# Replacing residues in a minibinder against a DUF3291 protein

The target is a DUF3291 domain-containing protein from Nostocales.

Target sequence: MFFVSSTYIQLKSPLYIPLVMFYLLRTALQVERASGKLNIRYRYMDRKYWTLSLWQDEASMKAYRNQGVHRQVMPKLSKWSSEAGFVNWYQESAKLPDWQIVEKRMQETGRRQQFGHFAG

Starting minibinder: SEAVRREREIVRRVAGNFIDIAGTQVEELEEAIAEARRSGGSPSAIGEAAYTLFALRLFLPVLRVTTRLLLRRLERFEEREERRERRQ

Backbone model:
Amino acid sequence: MFFVSSTYIQLKSPLYIPLVMFYLLRTALQVERASGKLNIRYRYMDRKYWTLSLWQDEASMKAYRNQGVHRQVMPKLSKWSSEAGFVNWYQESAKLPDWQIVEKRMQETGRRQQFGHFAG
Amino acid sequence: SEAVRREREIVRRVAGNFIDIAGTQVEELEEAIAEARRSGGSPSAIGEAAYTLFALRLFLPVLRVTTRLLLRRLERFEEREERRERRQ
Repeated sequence: MFFVSSTYIQLKSPLYIPLVMFYLLRTALQVERASGKLNIRYRYMDRKYWTLSLWQDEASMKAYRNQGVHRQVMPKLSKWSSEAGFVNWYQESAKLPDWQIVEKRMQETGRRQQFGHFAG
Repeated sequence: SEAVRREREIVRRVAGNFIDIAGTQVEELEEAIAEARRSGGSPSAIGEAAYTLFALRLFLPVLRVTTRLLLRRLERFEEREERRERRQ
């Protein structure tokens, strides 16, 4: 079984794009050296930055997430983002799922967080 | 050496992905700005997008050039190591 992890962030404003791209580049360099990472893909569409990664197990993904540049960026996401989404699952295939499958999983079982001012 | 080759592949893959993403963002911002102007969209929203487009257009060539220079440096280092290995 292989662990799939996918996230997206949506920015509050285009003004944050250069800052977010800088930090995404740094986290991308970190993940390329992470233990247990098998594959990773990125997608930008409709002002959302998607990351899709495949891991040997959930523990490997959590070890990457909880250290280095990724750990340092996580508290800042609420300042830059209006929304973030997270979805994880195990699968038998050693291949990254298609983006359509990822989007469906995010809609059905994903966790979404809103950031910014409270609207109601 | 194998380590240098791996490092070069990581740089190429990561930088290539981000150059592609930035190019897509430029195209989408250009289209969004043009549509907003045609449809009478918010001047402040257009201004934010235009400022961001300007910033991306400024930094994208810098990213391309710095990536190319780094890859050349790694390539030269790899070639020196391969010559040393052949002499042994």

Every structure and outcome here is a computed prediction, untested by experiment.

## I10→H and Q25→Y

Can you order I10→H with Q25→Y without worrying about losing binding? No, predicted binding drops sharply. In the starting design, the current lead, helix 1 rests I10 against target E32, while Q25 touches target Y44 and hydrogen-bonds to target Y49. The candidate has no reliable pose, so its contacts cannot explain the loss.

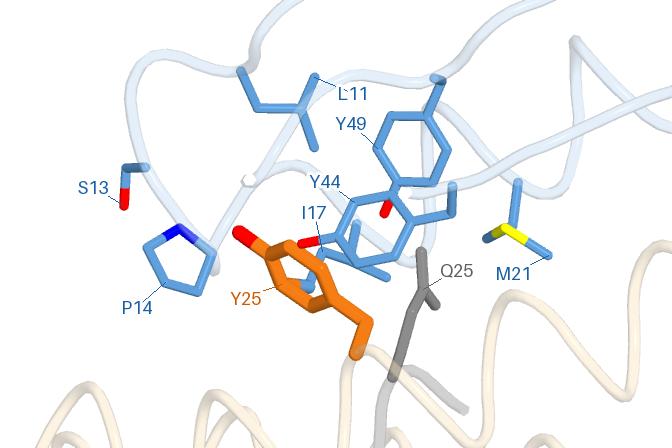
Q25→Y near target Y44 and Y49, with the old side chain gray, the new one orange and target residues blue. In every panel, a dashed line is a polar contact in that particular model; the description keeps to bonds found in a majority of the models.

## V14→F and E48→V

Is the V14→F, E48→V candidate a worse binder than the current lead? Yes, it is predicted to be worse. Binder V14 nestles against target A28, L29 and E32, and E48, on helix 2, hydrogen-bonds to target S13. Phenylalanine may be too bulky, but the candidate's placement is uncertain and neither replacement is isolated.

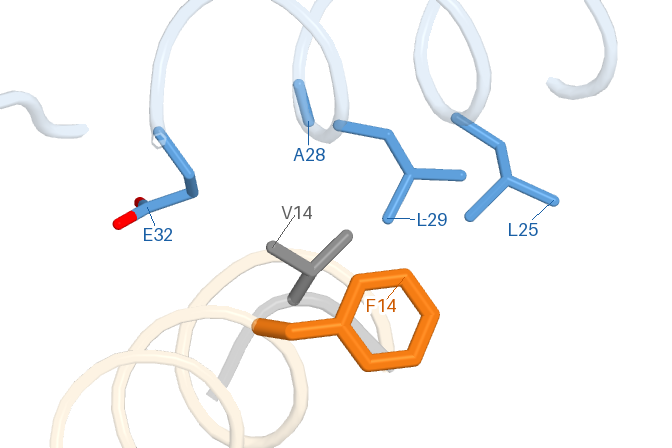
V14→F beside target L25, A28, L29 and E32.

## Q25→F

Will Q25→F alone engage the target more strongly? No, less strongly, the prediction says. No dependable pose emerges, but phenylalanine cannot make glutamine's hydrogen bond to target Y49. Since tyrosine also appears in a weaker candidate, a six-membered ring may fit poorly here.

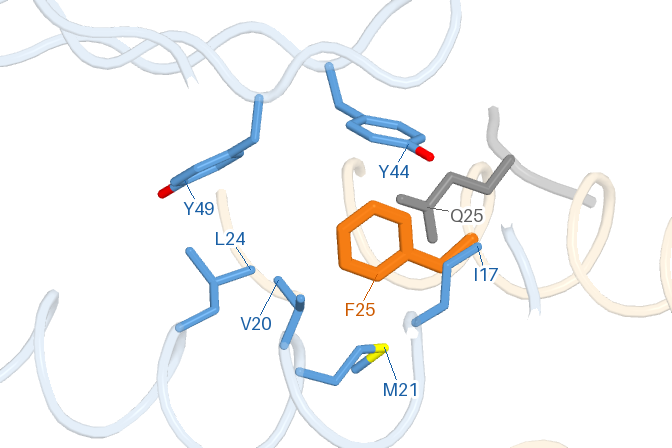
Q25→F near target I17, Y44 and Y49.

## I21→W and A49→V

With I21→W and A49→V, would the binder hold on more firmly? No, its modelled hold is looser. Binder I21 lies against target M21 and Y42, while A49 only grazes target P14. Both replacements add bulk, so crowding is plausible, though no pose is firm enough to show it.

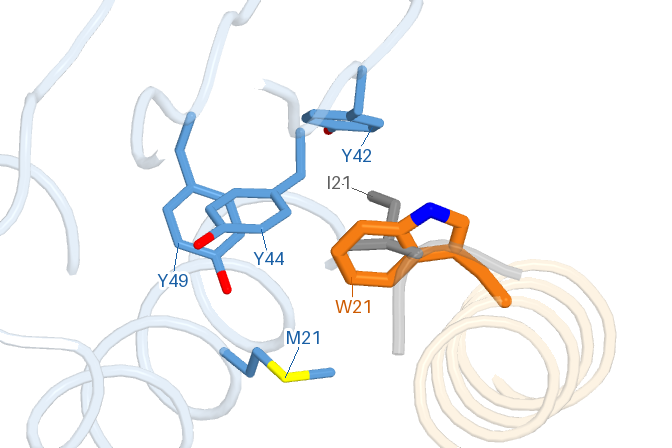
I21→W among target M21, Y42, Y44 and Y49.

## A22→R and L56→I

Is A22→R with L56→I favourable or unfavourable for binding? Unfavourable, as computed. Binder A22 skims target M21, and L56 leans on target I17. A long, charged arginine may suit that oily surface poorly, but the candidate cannot be placed with confidence.

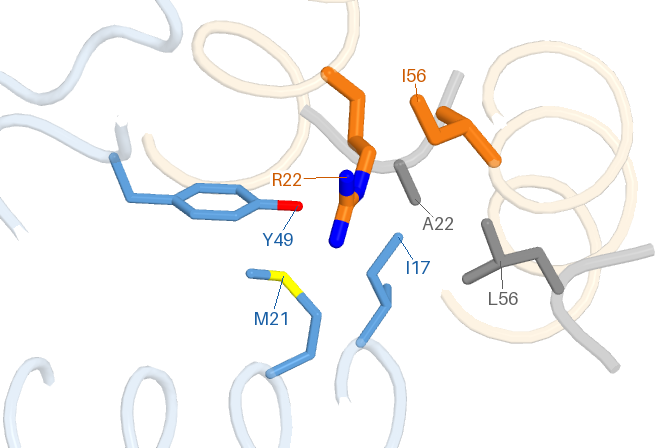
A22→R and L56→I near target I17 and M21.

## R13→H and E48→V

Does R13→H with E48→V improve complementarity? No, predicted binding worsens greatly. Binder R13 forms a salt bridge with target E32, which a shorter, mostly neutral histidine is unlikely to preserve. With the pose unresolved and E48 also replaced, that explanation stays tentative.

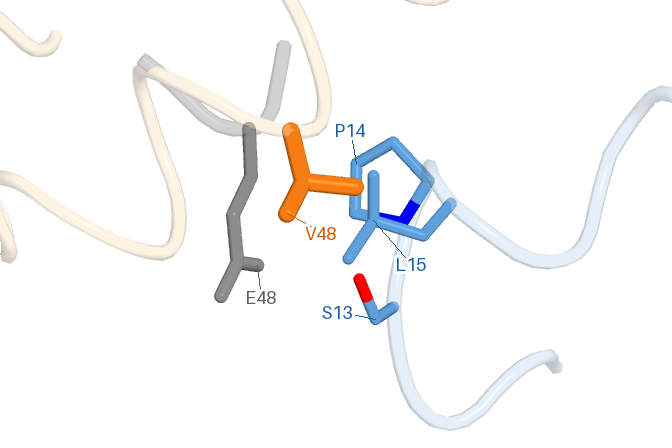
E48→V near target S13, P14 and L15, with the candidate laid onto the earlier design's pose.

## L56→I

Can you order L56→I by itself without risking binding? Yes, binding is expected to hold steady. Isoleucine meets target I17 just as leucine does, which points to A22→R, or the combination, as the earlier problem. The starting design remains the current lead.

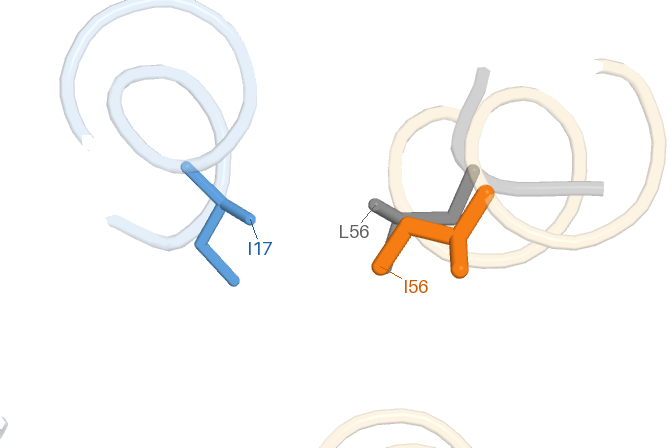
L56→I beside target I17.

## Q25→H and A49→Q

Does the Q25→H, A49→Q candidate bind worse than the current lead? No, it is predicted to bind far better, and it takes over as lead. Binder H25 keeps glutamine's contacts with target Y44 and Y49, including the Y49 hydrogen bond, and also reaches target I17. A compact polar ring seems to offer both packing and hydrogen bonding. Binder Q49, like the alanine, only brushes target P14, but its share of the gain cannot be separated.

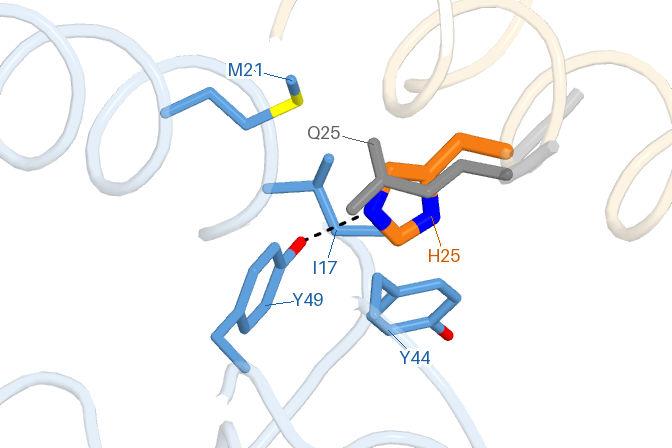
Q25→H among target I17, M21, Y44 and Y49.

## E7→P and A22→T

Will E7→P with A22→T strengthen engagement? No, computed binding weakens. Proline gives up binder E7's salt bridge to target R33 and may disturb helix 1, where V14 and N17 lose contact with target E32 and Y42 respectively. Binder T22, like alanine, scarcely meets target M21.

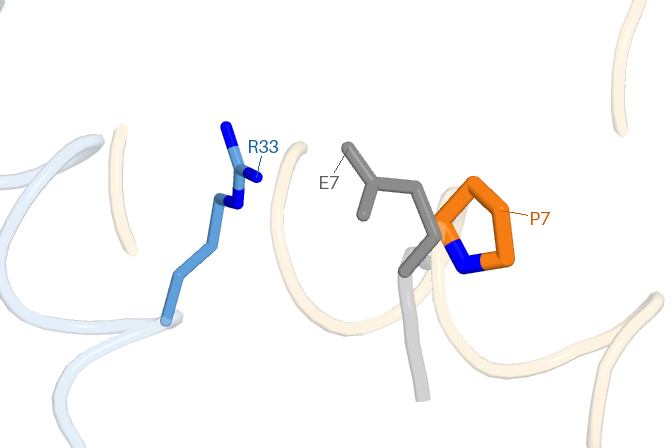
E7→P near target R33.

## T52→G

Would T52→G give a firmer hold? Yes, the predicted hold is firmer, and this becomes the current lead. On helix 2, T52 hydrogen-bonds to the backbone of target P14 and presses on target P14, I17 and P18, whereas glycine hardly touches this patch. Meanwhile binder F18 gains target M21, and binder I21 trades target M21 for Y42 and Y49. Removing a side chain may let the helices settle better.

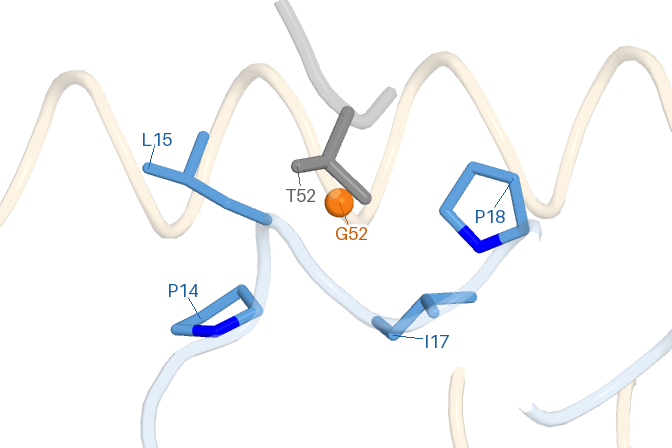
T52→G facing target P14, L15, I17 and P18.

## V14→Y and E28→Y

Is V14→Y with E28→Y favourable or unfavourable? Strongly unfavourable in the prediction. Binder Y14 reaches target L25 but leaves target E32. Binder Y28 lies against target Y44 and R47, but loses glutamate's hydrogen bonds to Y44 and to the backbone of target D46 and R47. Aromatic packing may be a poor substitute for that network, though either replacement could be responsible.

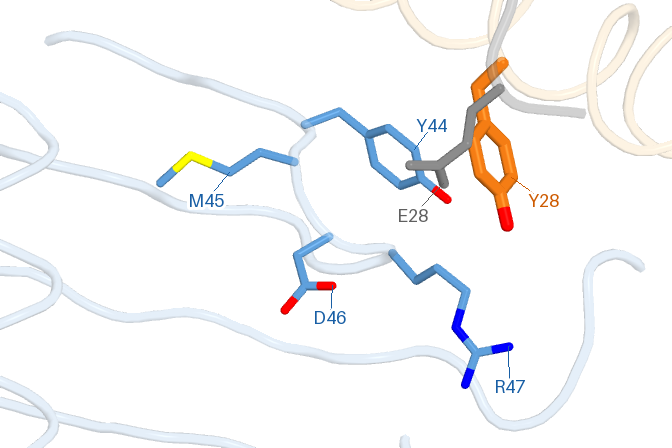
E28→Y beside target Y44, M45, D46 and R47.

## E48→A

Does E48→A improve the fit? No, modelled binding is essentially unchanged, so E48 stays. Alanine keeps the contact with target L15 and loses the hydrogen bond to target S13. That bond seems dispensable, and its loss alone is unlikely to explain the E48→V candidates.

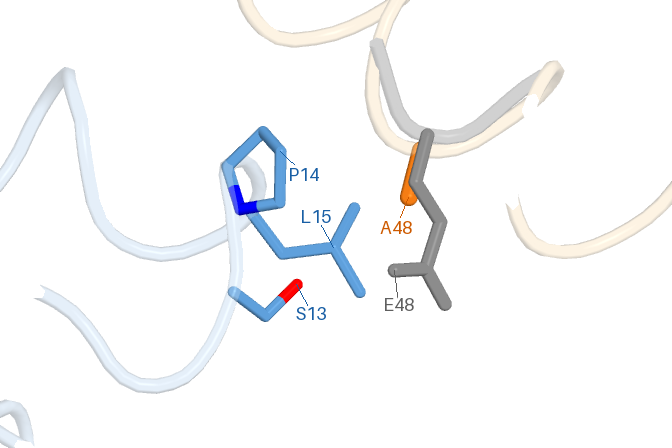
E48→A near target S13, P14 and L15.

## I10→D

Can you order I10→D without fear of losing binding? No, binding is predicted to fall. Binder I10 lies along target E32 and R33. Aspartate loses the R33 contact and puts a negative charge beside E32, so repulsion probably compounds the lost packing.

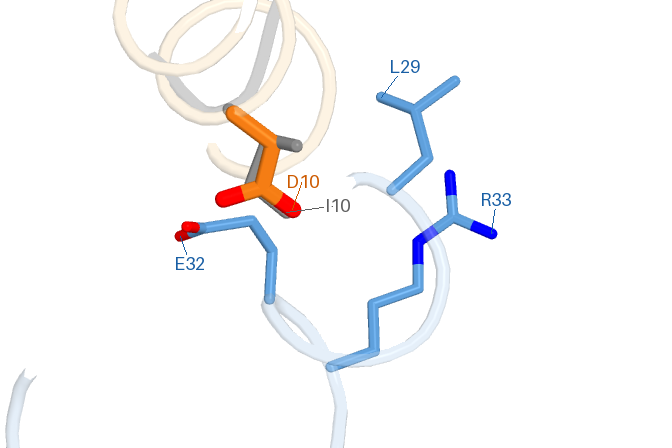
I10→D near target L29, E32 and R33.

## V14→K and F59→L

Is the V14→K, F59→L candidate worse than the current lead? Yes, its computed binding is worse. Binder K14 forms a salt bridge with target E32 but abandons target A28 and L29, and the salt bridges from binder E7 and R13 disappear. On helix 2, L59 keeps target M21 but loses target L25. One new ion pair apparently cannot repay these losses.

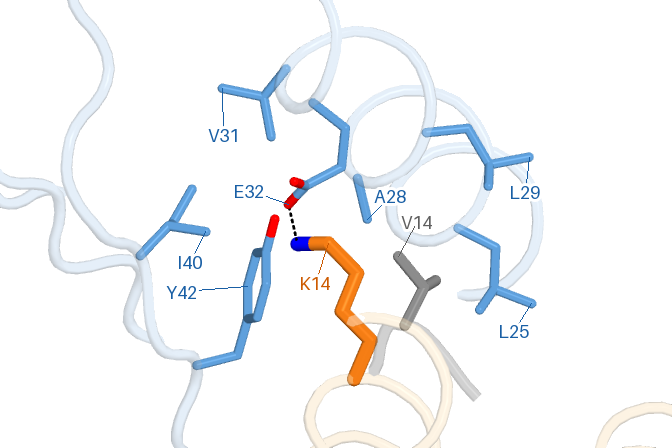
V14→K near target A28, L29 and E32.

## I10→Q and L56→M

Will I10→Q with L56→M engage the target more strongly? No, much less strongly, as predicted. Binder Q10 keeps target E32 but loses R33, while M56 adds target M21 to its I17 contact. Binder I21 also loses target Y49, and H25 its hydrogen bond to target Y44. The blame cannot be divided, though every polar residue tried at binder position 10 accompanies a decline.

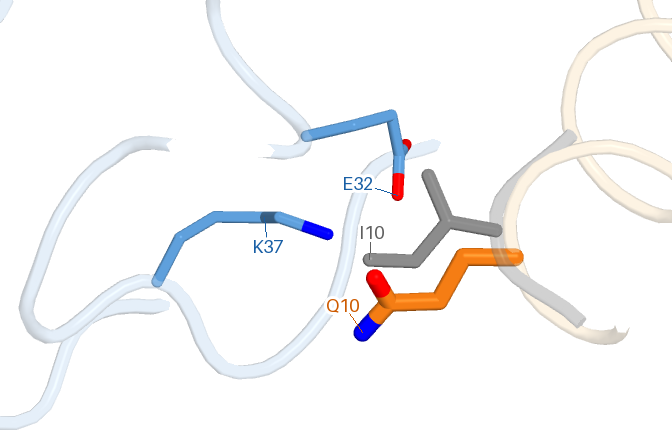
I10→Q near target E32 and K37, with the old binder laid onto the new pose.

## G16→A and T24→A

With G16→A and T24→A, would the binder grip more firmly? Yes, the modelled grip is firmer, and both carry into the current lead. Binder position 16 makes no lasting target contact either way, A24 touches target Y44 as threonine does, and binder L56 gains target M21. These contacts explain little. Alanine favours helices more than glycine or threonine does, so helix 1 may be steadier.

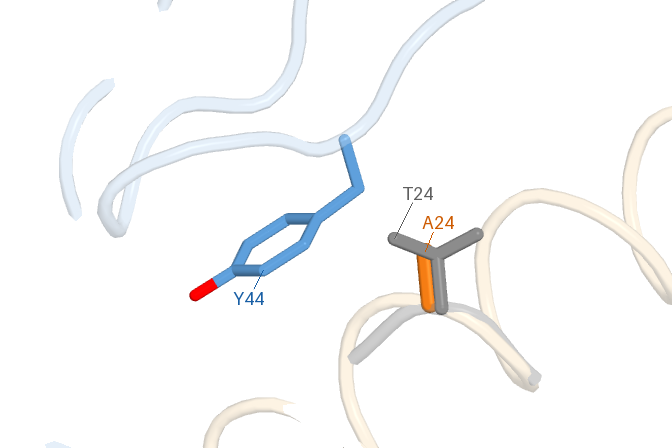
T24→A beside target Y44.

## L56→Q

Is L56→Q favourable or unfavourable? The prediction is unfavourable. Glutamine loses leucine's contacts with target I17 and M21, and the pose shifts. Binder E48 gains a salt bridge to target R47, but binder V14, F18 and I21 each lose a contact. This nonpolar patch seems to need a nonpolar partner.

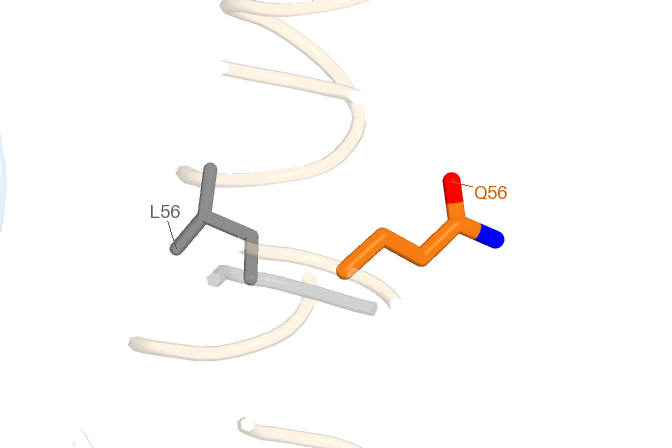
L56→Q, with the old binder laid onto the new pose and no target residue close enough to draw.

## I21→V

Does I21→V improve complementarity? No, predicted binding stays about level, so I21 remains. Valine touches the same target residues, Y42, R43 and Y49, suggesting that isoleucine's extra carbon adds little.

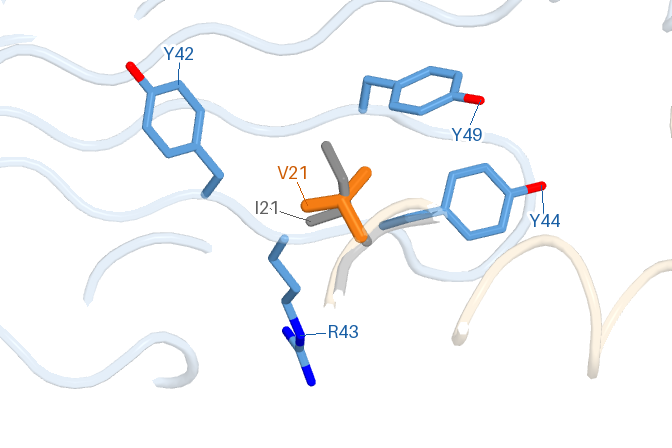
I21→V among target Y42, R43, Y44 and Y49.

## The final design

The best design carries G16→A, T24→A, Q25→H, A49→Q and T52→G. It has a confidently modelled interface and is predicted to bind far better than the start.

Final sequence: SEAVRREREIVRRVAANFIDIAGAHVEELEEAIAEARRSGGSPSAIGEQAYGLFALRLFLPVLRVTTRLLLRRLERFEEREERRERRQ

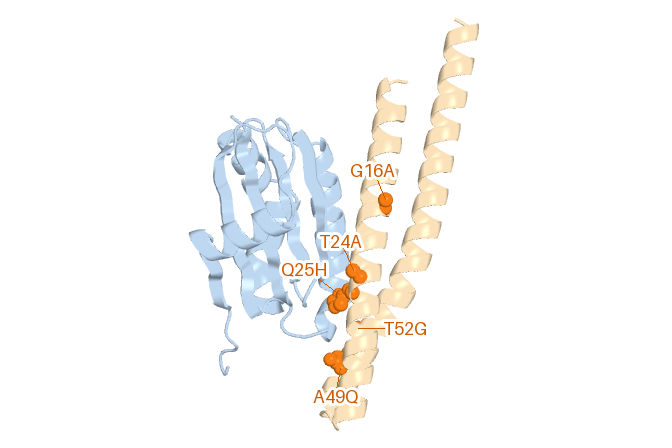
The final complex, with the target pale blue, the binder pale orange and side chains that differ from the start as orange spheres.

## What this target wants

The predictions favor a nonpolar core of moderate size. Binder V14 and F18 cover the target helix around A28, isoleucine or valine at 21 meets target Y42 and Y49, and leucine or isoleucine at 56 meets target I17, with F59 on target M21.

Around that core, they favor designs with binder H25 hydrogen-bonding to target Y44 and Y49, E28 bonding to the target's D46–R47 backbone, and E7 and R13 pairing with target R33 and E32. Binder position 10 does best as isoleucine, 52 as glycine, and 16 and 24 as a pair of alanines, while 48 tolerates alanine.

The predictions disfavor aspartate at binder position 10, phenylalanine at 25 and glutamine at 56. On the weaker evidence of paired replacements, they also argue against large residues at 14, 21 and 22, tyrosine at 25 or 28, and giving up the salt bridges at 7 and 13.